Side-chain changes in a minibinder designed against an Armatimonadota phosphoesterase

The target was a phosphoesterase from an Armatimonadota bacterium, and the sequence used may represent a single domain of the protein.

Target sequence: MKIGIMADSHDNLPKIRAAMELFAREGVGLILHAGDFVAPFAVRAMHGAPCRVLAVFGNNDGERVGLAKAFEAIGEVHPRIATAEVDGKRIGMVHQDELVAPIAAGNAFDLLVYGHTHRLDIRREGQTLIINPGEVGGWLTAKCTLVTLDTEQMEPKVWEV

Starting binder, a 63-residue miniprotein: QDDDLSDEENERLFIEAYQFYKKNSKDPALAMAGFRKFLKYYITGDKKALRDFKRAYRKLKSQ

Computed backbone of the complex, before any changes:
């Protein structure tokens, strides 16, 4: 399966829609959003998603009741950590970069996704592939990025939108 | 009356437990086993796992 990985979209509706279109073209079967949407309207921009969206809240996601309600149509959002299993691969996702080292040390996941820093980060810690997809919002870096991952080879690809 | 930690408290406790584990790695296998109990709690919300971690953490701290 191919999974789509995005974070830190920060209400950039045109770029969120571009991400959904890209994931559809690439045949993505699960989307991971590592948080910082920020408003419930940003979730509506994901209605073009080709598949379910699994998400966590970020530090700027203040309207959590409204966000959770908006997510009901397209997937789910979790307060601390989201987990999934795809093709026998264990997937974990958090927003905060400070949680990555402790979670990776536990060797609980084959893929660990995070956000918050707005910086692309693709590396291995032991058996864990760690991915920060950068920011979809582009407000901090002026680069709008996301990642697709083929779960059979565990090979990530970076996209600019 | 439950000990429902806020998300921020859970994150802080998790980081503190990890740093303590790293500092007390004289017996890495034992320290990692204790830390994995907190990781189970953090992932699943299993309060028994949190209690098991606290017991293991106190043992490591008393070395």
């Amino acid at each position: 399966m191919k999974i789509g990985i995005m974070a830190d979209s920060h209400d950039n509706l045109p770029k969120i829609r571009a991400a959904m279109e890209l994931f559809a073209r690439e045949g993505v079967g699960l989307i991971l959003h590592a948080g910082d949407f920020v408003a419930p309207f940003a979730v509506r921009a994901m209605h073009g998603a080709p598949c379910r969206v699994l998400a966590v809240f970020g530090n700027n996601d203040g309207e959590r009741v409204g966000l959770a309600k908006a997510f009901e149509a397209i997937g789910e959002v979790h307060p601390r950590i989201a987990t999934a299993e795809v093709d026998g691969k264990r997937i974990g996702m958090v927003h905060q970069d400070e949680l990555v080292a402790p979670i990776a040390a536990g060797n609980a996941f084959d893929l660990l996704v995070y956000g918050h820093t707005h910086r692309l980060d693709i590396r291995r810690e032991g058996q864990t592939l760690i991915i920060n997809p950068g920011e979809v919002g582009g407000w901090l870096t002026a680069k709008c990025t996301l990642v697709t991952l083929d779960t059979e080879q565990m090979e990530p690809k970076v996209w600019e939108v | 009356q439950d000990d429902d930690l806020s998300d921020e408290e859970n994150e802080r406790l998790f980081i503190e437990a990890y740093q303590f584990y790293k500092k007390n790695s004289k017996d890495p296998a034992l320290a990692m086993a204790g830390f994995r109990k907190f990781l189970k709690y953090y992932i699943t919300g299993d309060k028994k796992a949190l209690r098991d971690f606290k017991r293991a953490y106190r043992k490591l701290k008393s070395q």

The target site comprised a helical stretch (E98, L99, A101, P102, I103, A105 and G106), the strand residue T83, and the loop residues R80, I81, V94, N107, A108 and F109. All structures and outcomes described here were predicted computationally, and none was verified by experiment. Each mutant was made from the best design so far, called the current lead, and compared with it. The first lead was the starting binder, which could not be placed on the target with confidence.

Mutant 1. Y18M replaced a tyrosine in the binder's first helix with a flexible, nonpolar methionine. Y18 had no assignable contacts, since the lead's position was uncertain. With this change, the binder was predicted to bind the target less well. The mutant's position was also uncertain, so no contact could explain the decline, and the change was dropped.

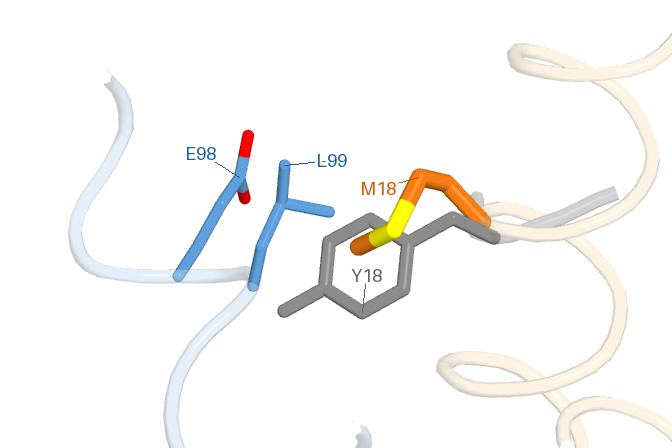
Y18M near target residues E98 and L99, with the old side chain in gray, the new one in orange and the target's residues in blue. Throughout, dashed lines are the polar contacts of just the one model drawn; the text counts only contacts that most of the models share.

Mutant 2. I15S exchanged a branched hydrophobic residue in the first helix, with no established partner, for a small polar one. Predicted binding was about level with that of the current lead. S15 formed a hydrogen bond to the target's R80, which may have been offset by the loss of nonpolar surface. The lead kept I15.

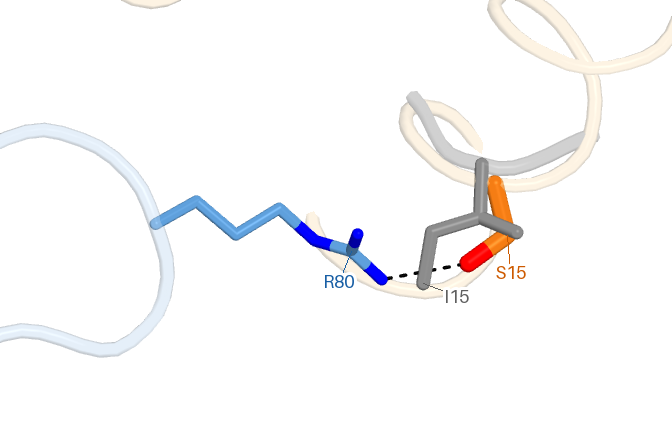
I15S shown with target residue R80.

Mutant 3. Y18L put leucine in place of the first-helix tyrosine, whose partners were still unknown. The model indicated impaired binding to the target. No reliable complex emerged, and the change was discarded. Together with the methionine result, this suggested that simply making position 18 more hydrophobic was insufficient.

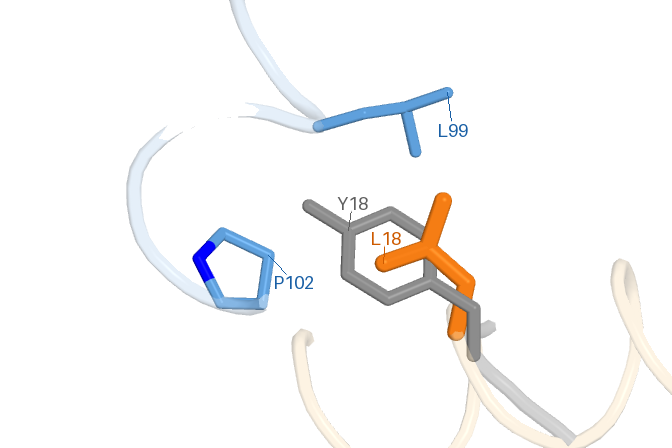
Y18L shown with target residues L99 and P102.

Mutant 4. Y41K substituted a positively charged lysine for a second-helix tyrosine that had no defined target contacts. For this mutant, the predicted affinity declined. Its binding geometry remained unresolved, leaving the cause unclear, and Y41 was retained.

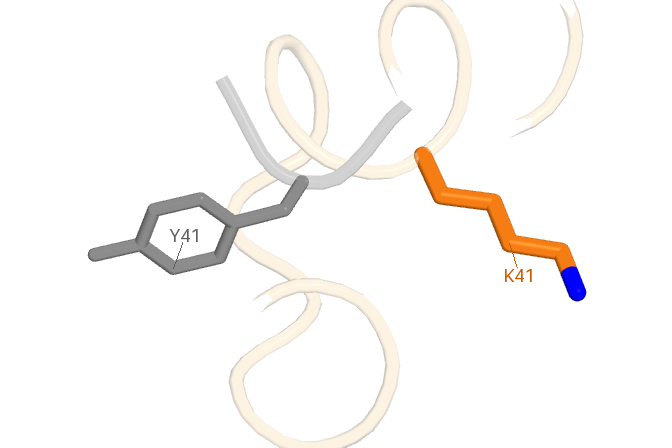
Y41K, with no target residue near enough to be drawn.

Mutant 5. I15R introduced a long, positively charged side chain in the first helix, where the isoleucine's contacts were undetermined. The model suggested that this hindered recognition of the target. R15 could not be assigned a partner, so it was unclear whether charge or size was responsible. The lead was unchanged.

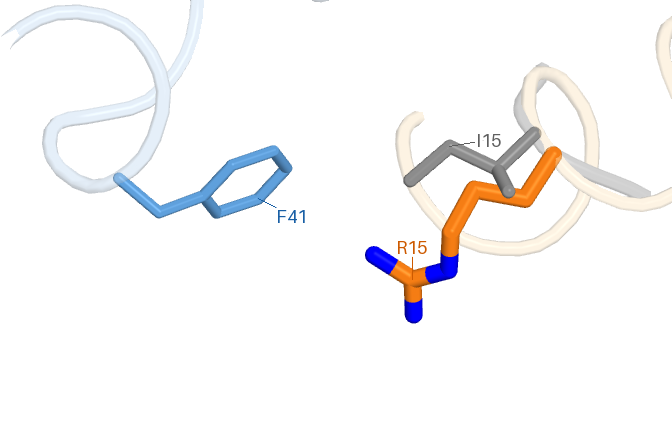
I15R shown with the target's F41.

Mutant 6. Y42H and I43F altered adjacent second-helix residues, giving one a smaller, more polar ring and the other a bulky aromatic group. Neither original residue had known contacts. The computed grip on the target loosened. The mutant did not dock convincingly, and the effects of the two changes could not be separated. Neither was kept.

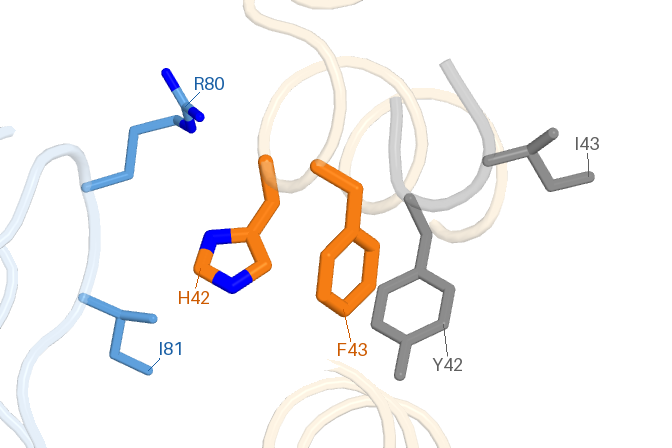
Y42H and I43F shown with target residues R80 and I81.

Mutant 7. E11F and Y42D traded an acid for an aromatic residue in the first helix and did the reverse in the second. The partners of E11 and Y42 were not yet defined. When both changes were made, the binder was expected to bind more weakly. Again there was no trustworthy complex from which to infer a cause, and the starting binder remained the lead.

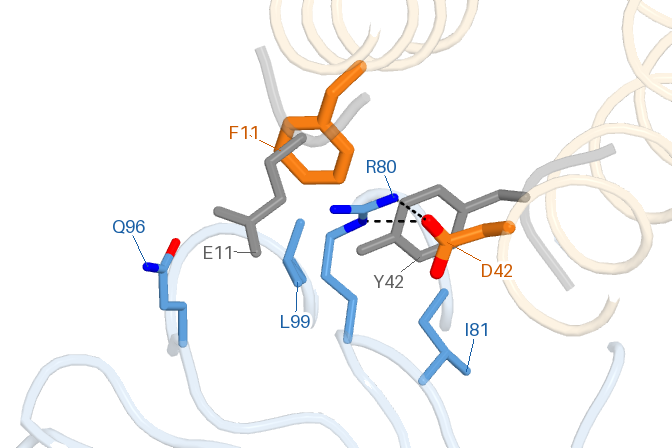
E11F and Y42D shown with target residues R80, I81, Q96 and L99.

Mutant 8. Y18F removed only the hydroxyl group from the first-helix tyrosine, which still lacked assigned contacts. Predicted binding rose sharply relative to the current lead. The binder now adopted a well-defined position, with F18 resting against A101, P102 and A105 of the target helix. These small nonpolar side chains can support a flat ring but offer no hydrogen-bonding partner, so burying a hydroxyl there was probably costly. Methionine and leucine also lack that group, and their poorer results implied that the ring itself mattered. This mutant became the current lead.

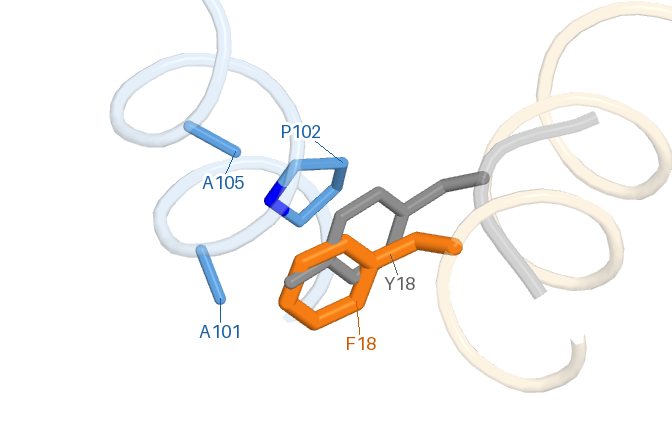
Y18F shown with target residues A101, P102 and A105.

Mutant 9. M32Y replaced a second-helix methionine that lay against the target's A105. The model indicated severely impaired binding, and the binder could no longer be positioned reliably. A rigid ring with a polar tip may have been unable to fit against the target helix as the pliable methionine did. The lead kept M32.

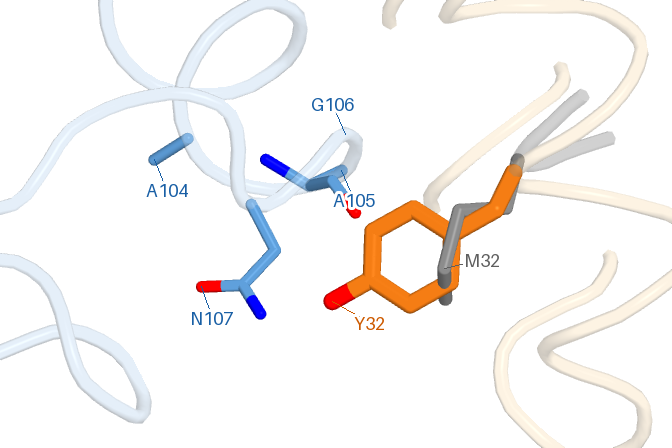
M32Y shown with target residues A104, A105, G106 and N107.

Mutant 10. F35W enlarged a second-helix aromatic residue that also touched the target's A105. For this mutant, the predicted affinity fell steeply. W35 packed against P102 and formed a hydrogen bond to its backbone, in place of the A105 contact. The extra bond evidently did not compensate, perhaps because the larger ring crowded the region where the binder's F18 met the same target residues. The change was not adopted.

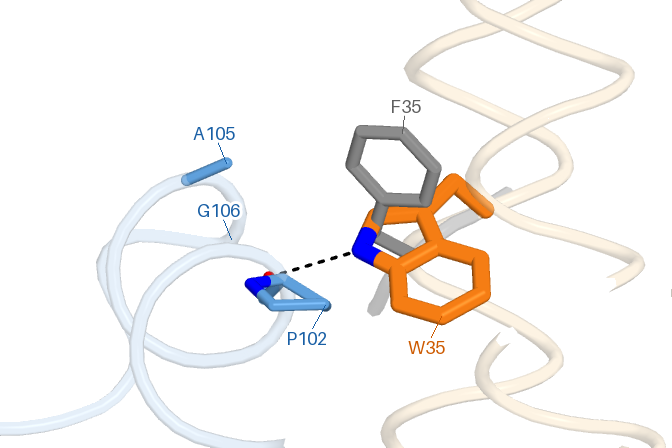
F35W shown with target residues P102, A105 and G106.

Mutant 11. F35Y and R36Q were combined in the second helix. In the lead, F35 touched the target's A105, while R36 lay against G106 and formed a hydrogen bond to its backbone. The model suggested that the pair greatly hindered recognition. Y35 contacted A105 and G106, but Q36 only grazed G106 and did not reproduce the hydrogen bond. The binder's L39 also lost its contact with the target's F109, suggesting that the helix had shifted. The added hydroxyl, the shorter neutral side chain at position 36, or both could have been responsible. Neither change was kept.

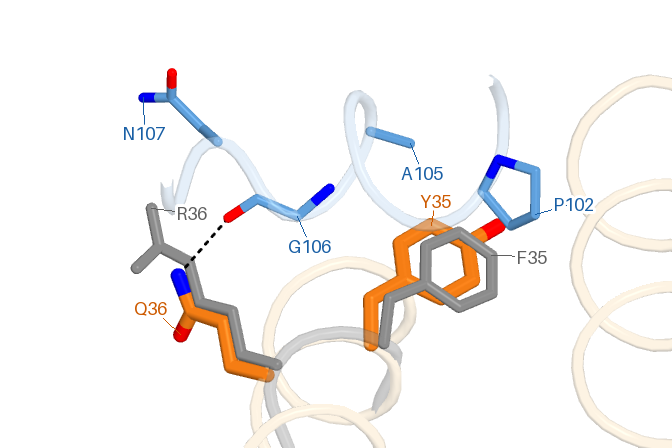
F35Y and R36Q shown with target residues P102, A105, G106 and N107.

Mutant 12. F35W was paired with R36Q, again altering the residues that met the target's A105 and G106. The modelled grip loosened greatly, and no dependable complex remained. F35W alone had already caused a large predicted loss but had retained defined contacts. Their disappearance here hinted that R36 helped hold the second helix in place. The lead was unchanged.

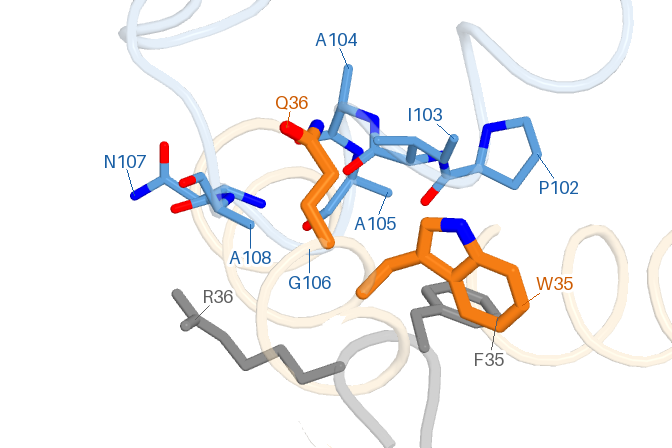
F35W and R36Q shown with the target segment from P102 to A108.

Mutant 13. F18W enlarged the first-helix ring that rested on the target's A101, P102 and A105. With this change, the binder was predicted to bind far less well. Its placement became uncertain. Tryptophan is bulkier than phenylalanine and carries a polar NH group, so this result and the tyrosine result both suggested that the patch preferred a compact, wholly nonpolar ring. F18 was retained.

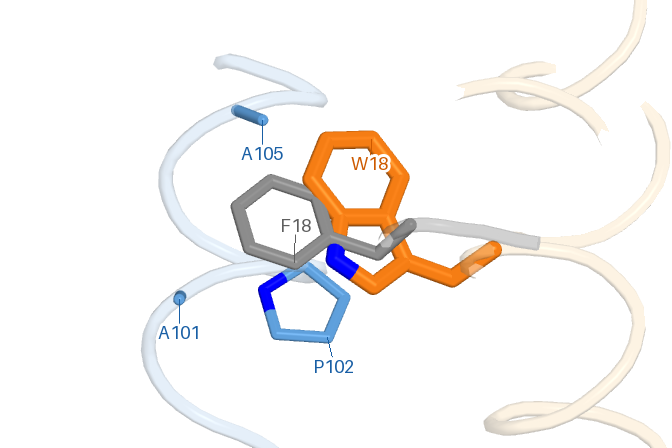
F18W shown with target residues A101, P102 and A105.

Mutant 14. D7N and R36E changed a charged residue in each helix. D7 had packed against the target's R80 and formed a salt bridge with it, and R36 had contacted G106 and bonded to its backbone. Computed binding was far below that of the current lead, with no credible docked arrangement. Neutral asparagine cannot form a salt bridge, and glutamate cannot donate a hydrogen bond to a backbone carbonyl. Polar anchors on both sides of the site were therefore probably weakened, although their separate contributions were unknown. Both changes were discarded.

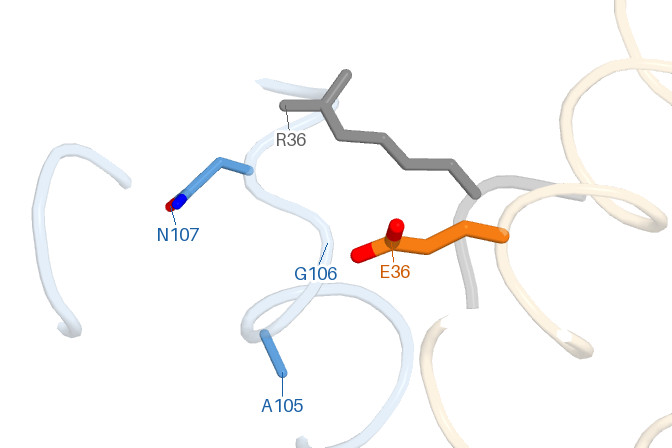
R36E shown with target residues A105, G106 and N107.

Mutant 15. F18T placed a small, polar, branched residue where the first-helix phenylalanine had covered the target's A101, P102 and A105. The model indicated greatly impaired binding, and the complex was no longer well defined. Threonine was probably too short to cover the patch, and it also brought back a hydroxyl group. The lead kept F18.

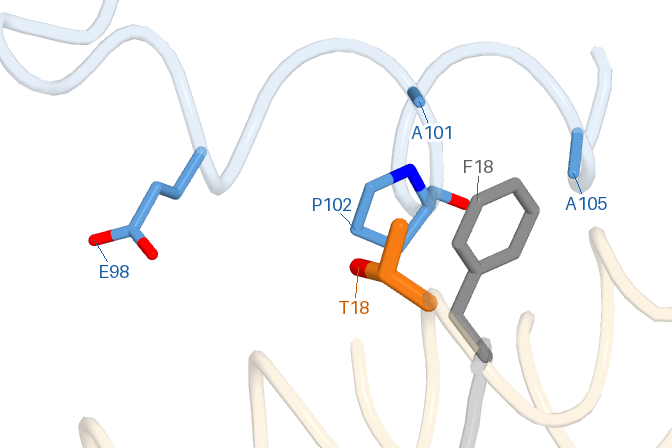
F18T shown with target residues E98, A101, P102 and A105.

Mutant 16. F14Q replaced a first-helix phenylalanine that sat against the target's L99, P102 and I103. For this mutant, the predicted affinity dropped markedly, and the binder's location became doubtful. A polar amide was probably a poor substitute for an aromatic ring on this hydrophobic surface. F14 was retained.

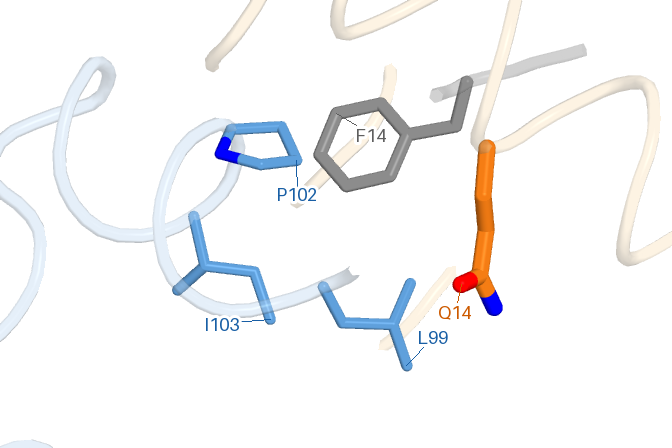
F14Q shown with target residues L99, P102 and I103.

Mutant 17. F35L and Y41W were made together in the second helix. F35 had touched the target's A105, whereas Y41 had no persistent contact with the target. The model suggested that the pair enhanced recognition. L35 only brushed P102 and A105, and W41 made no lasting contact either, so new contacts did not readily explain the gain. A smaller residue at position 35 may have let the binder settle more comfortably, consistent with the poor results of mutants carrying larger rings there. Alternatively, W41 may have acted through the binder's own fold. Neither change was tested alone, and both were carried into the new lead.

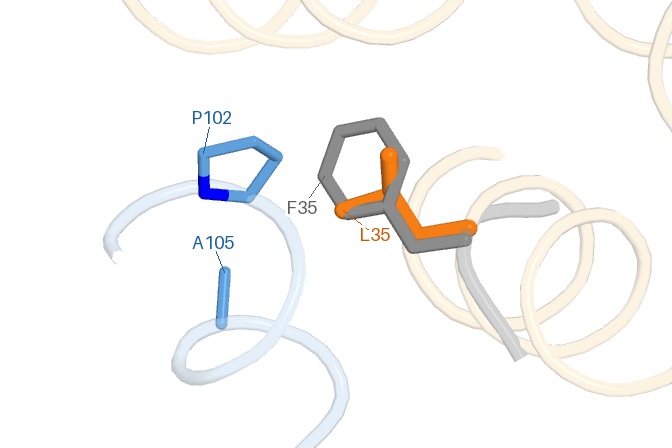
F35L shown with target residues P102 and A105.

Mutant 18. K22R exchanged one positive residue for another at a first-helix position that did not consistently touch the target. The predicted grip neither tightened nor loosened appreciably. R22 likewise formed no stable contact, and conserving the charge at such a position probably altered little. The lead kept K22.

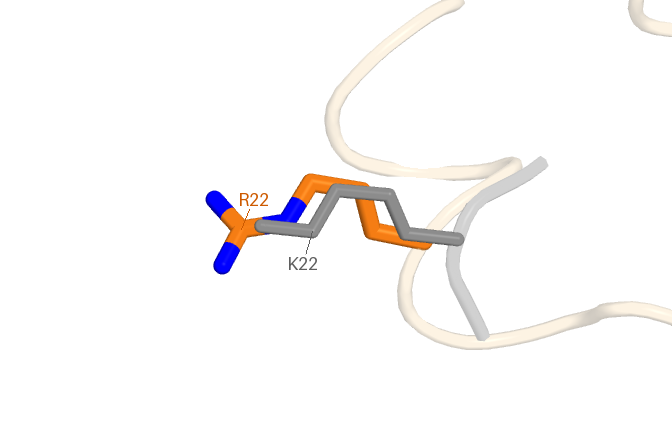
K22R, with no target residue near enough to be drawn.

The best design overall was mutant 17, which carried Y18F, F35L and Y41W. It was predicted to bind far better than the starting binder, and its interface was modelled with confidence.

Final binder sequence: QDDDLSDEENERLFIEAFQFYKKNSKDPALAMAGLRKFLKWYITGDKKALRDFKRAYRKLKSQ

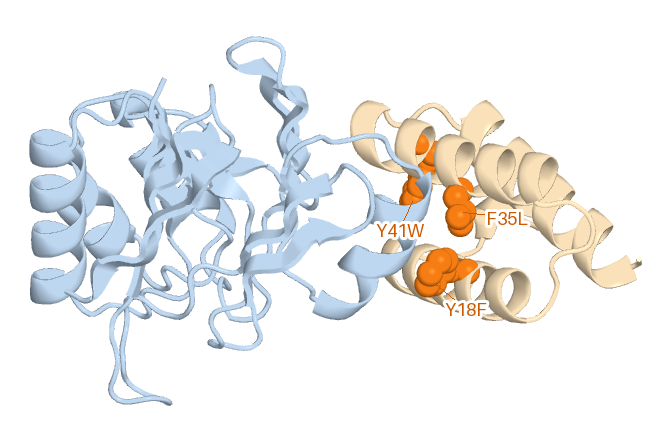
The final complex, with the target in pale blue, the binder in pale orange and the side chains changed by Y18F, F35L and Y41W as orange spheres.

The predictions favored nonpolar coverage of the target helix, flanked by polar anchors. The binder's F18, on the target's A101, P102 and A105, was the best-supported requirement, since phenylalanine outperformed tyrosine, tryptophan, methionine, leucine and threonine. Beside it, F14 covered L99, P102 and I103, and I15 lay against E98 and L99. From the second helix, M32 now touched G106, L39 met I103 and F109, Y42 met R80, I81 and L99, and I43 met I81 and T83. On one flank, the acidic D7 and E11 formed salt bridges with the target's R80, with E11 also touching L99. On the other, R36 formed a hydrogen bond to the G106 backbone. These charges appeared worth preserving, although they were altered only in combination with other changes.

The predictions disfavored a polar residue at binder position 14, arginine at 15, tyrosine at 32 and lysine at 41. At position 35, they disfavored tryptophan and favored leucine, at least alongside W41. Overall, they favored side chains of the right size and shape for the target's nonpolar patch over added bulk or an extra hydrogen bond.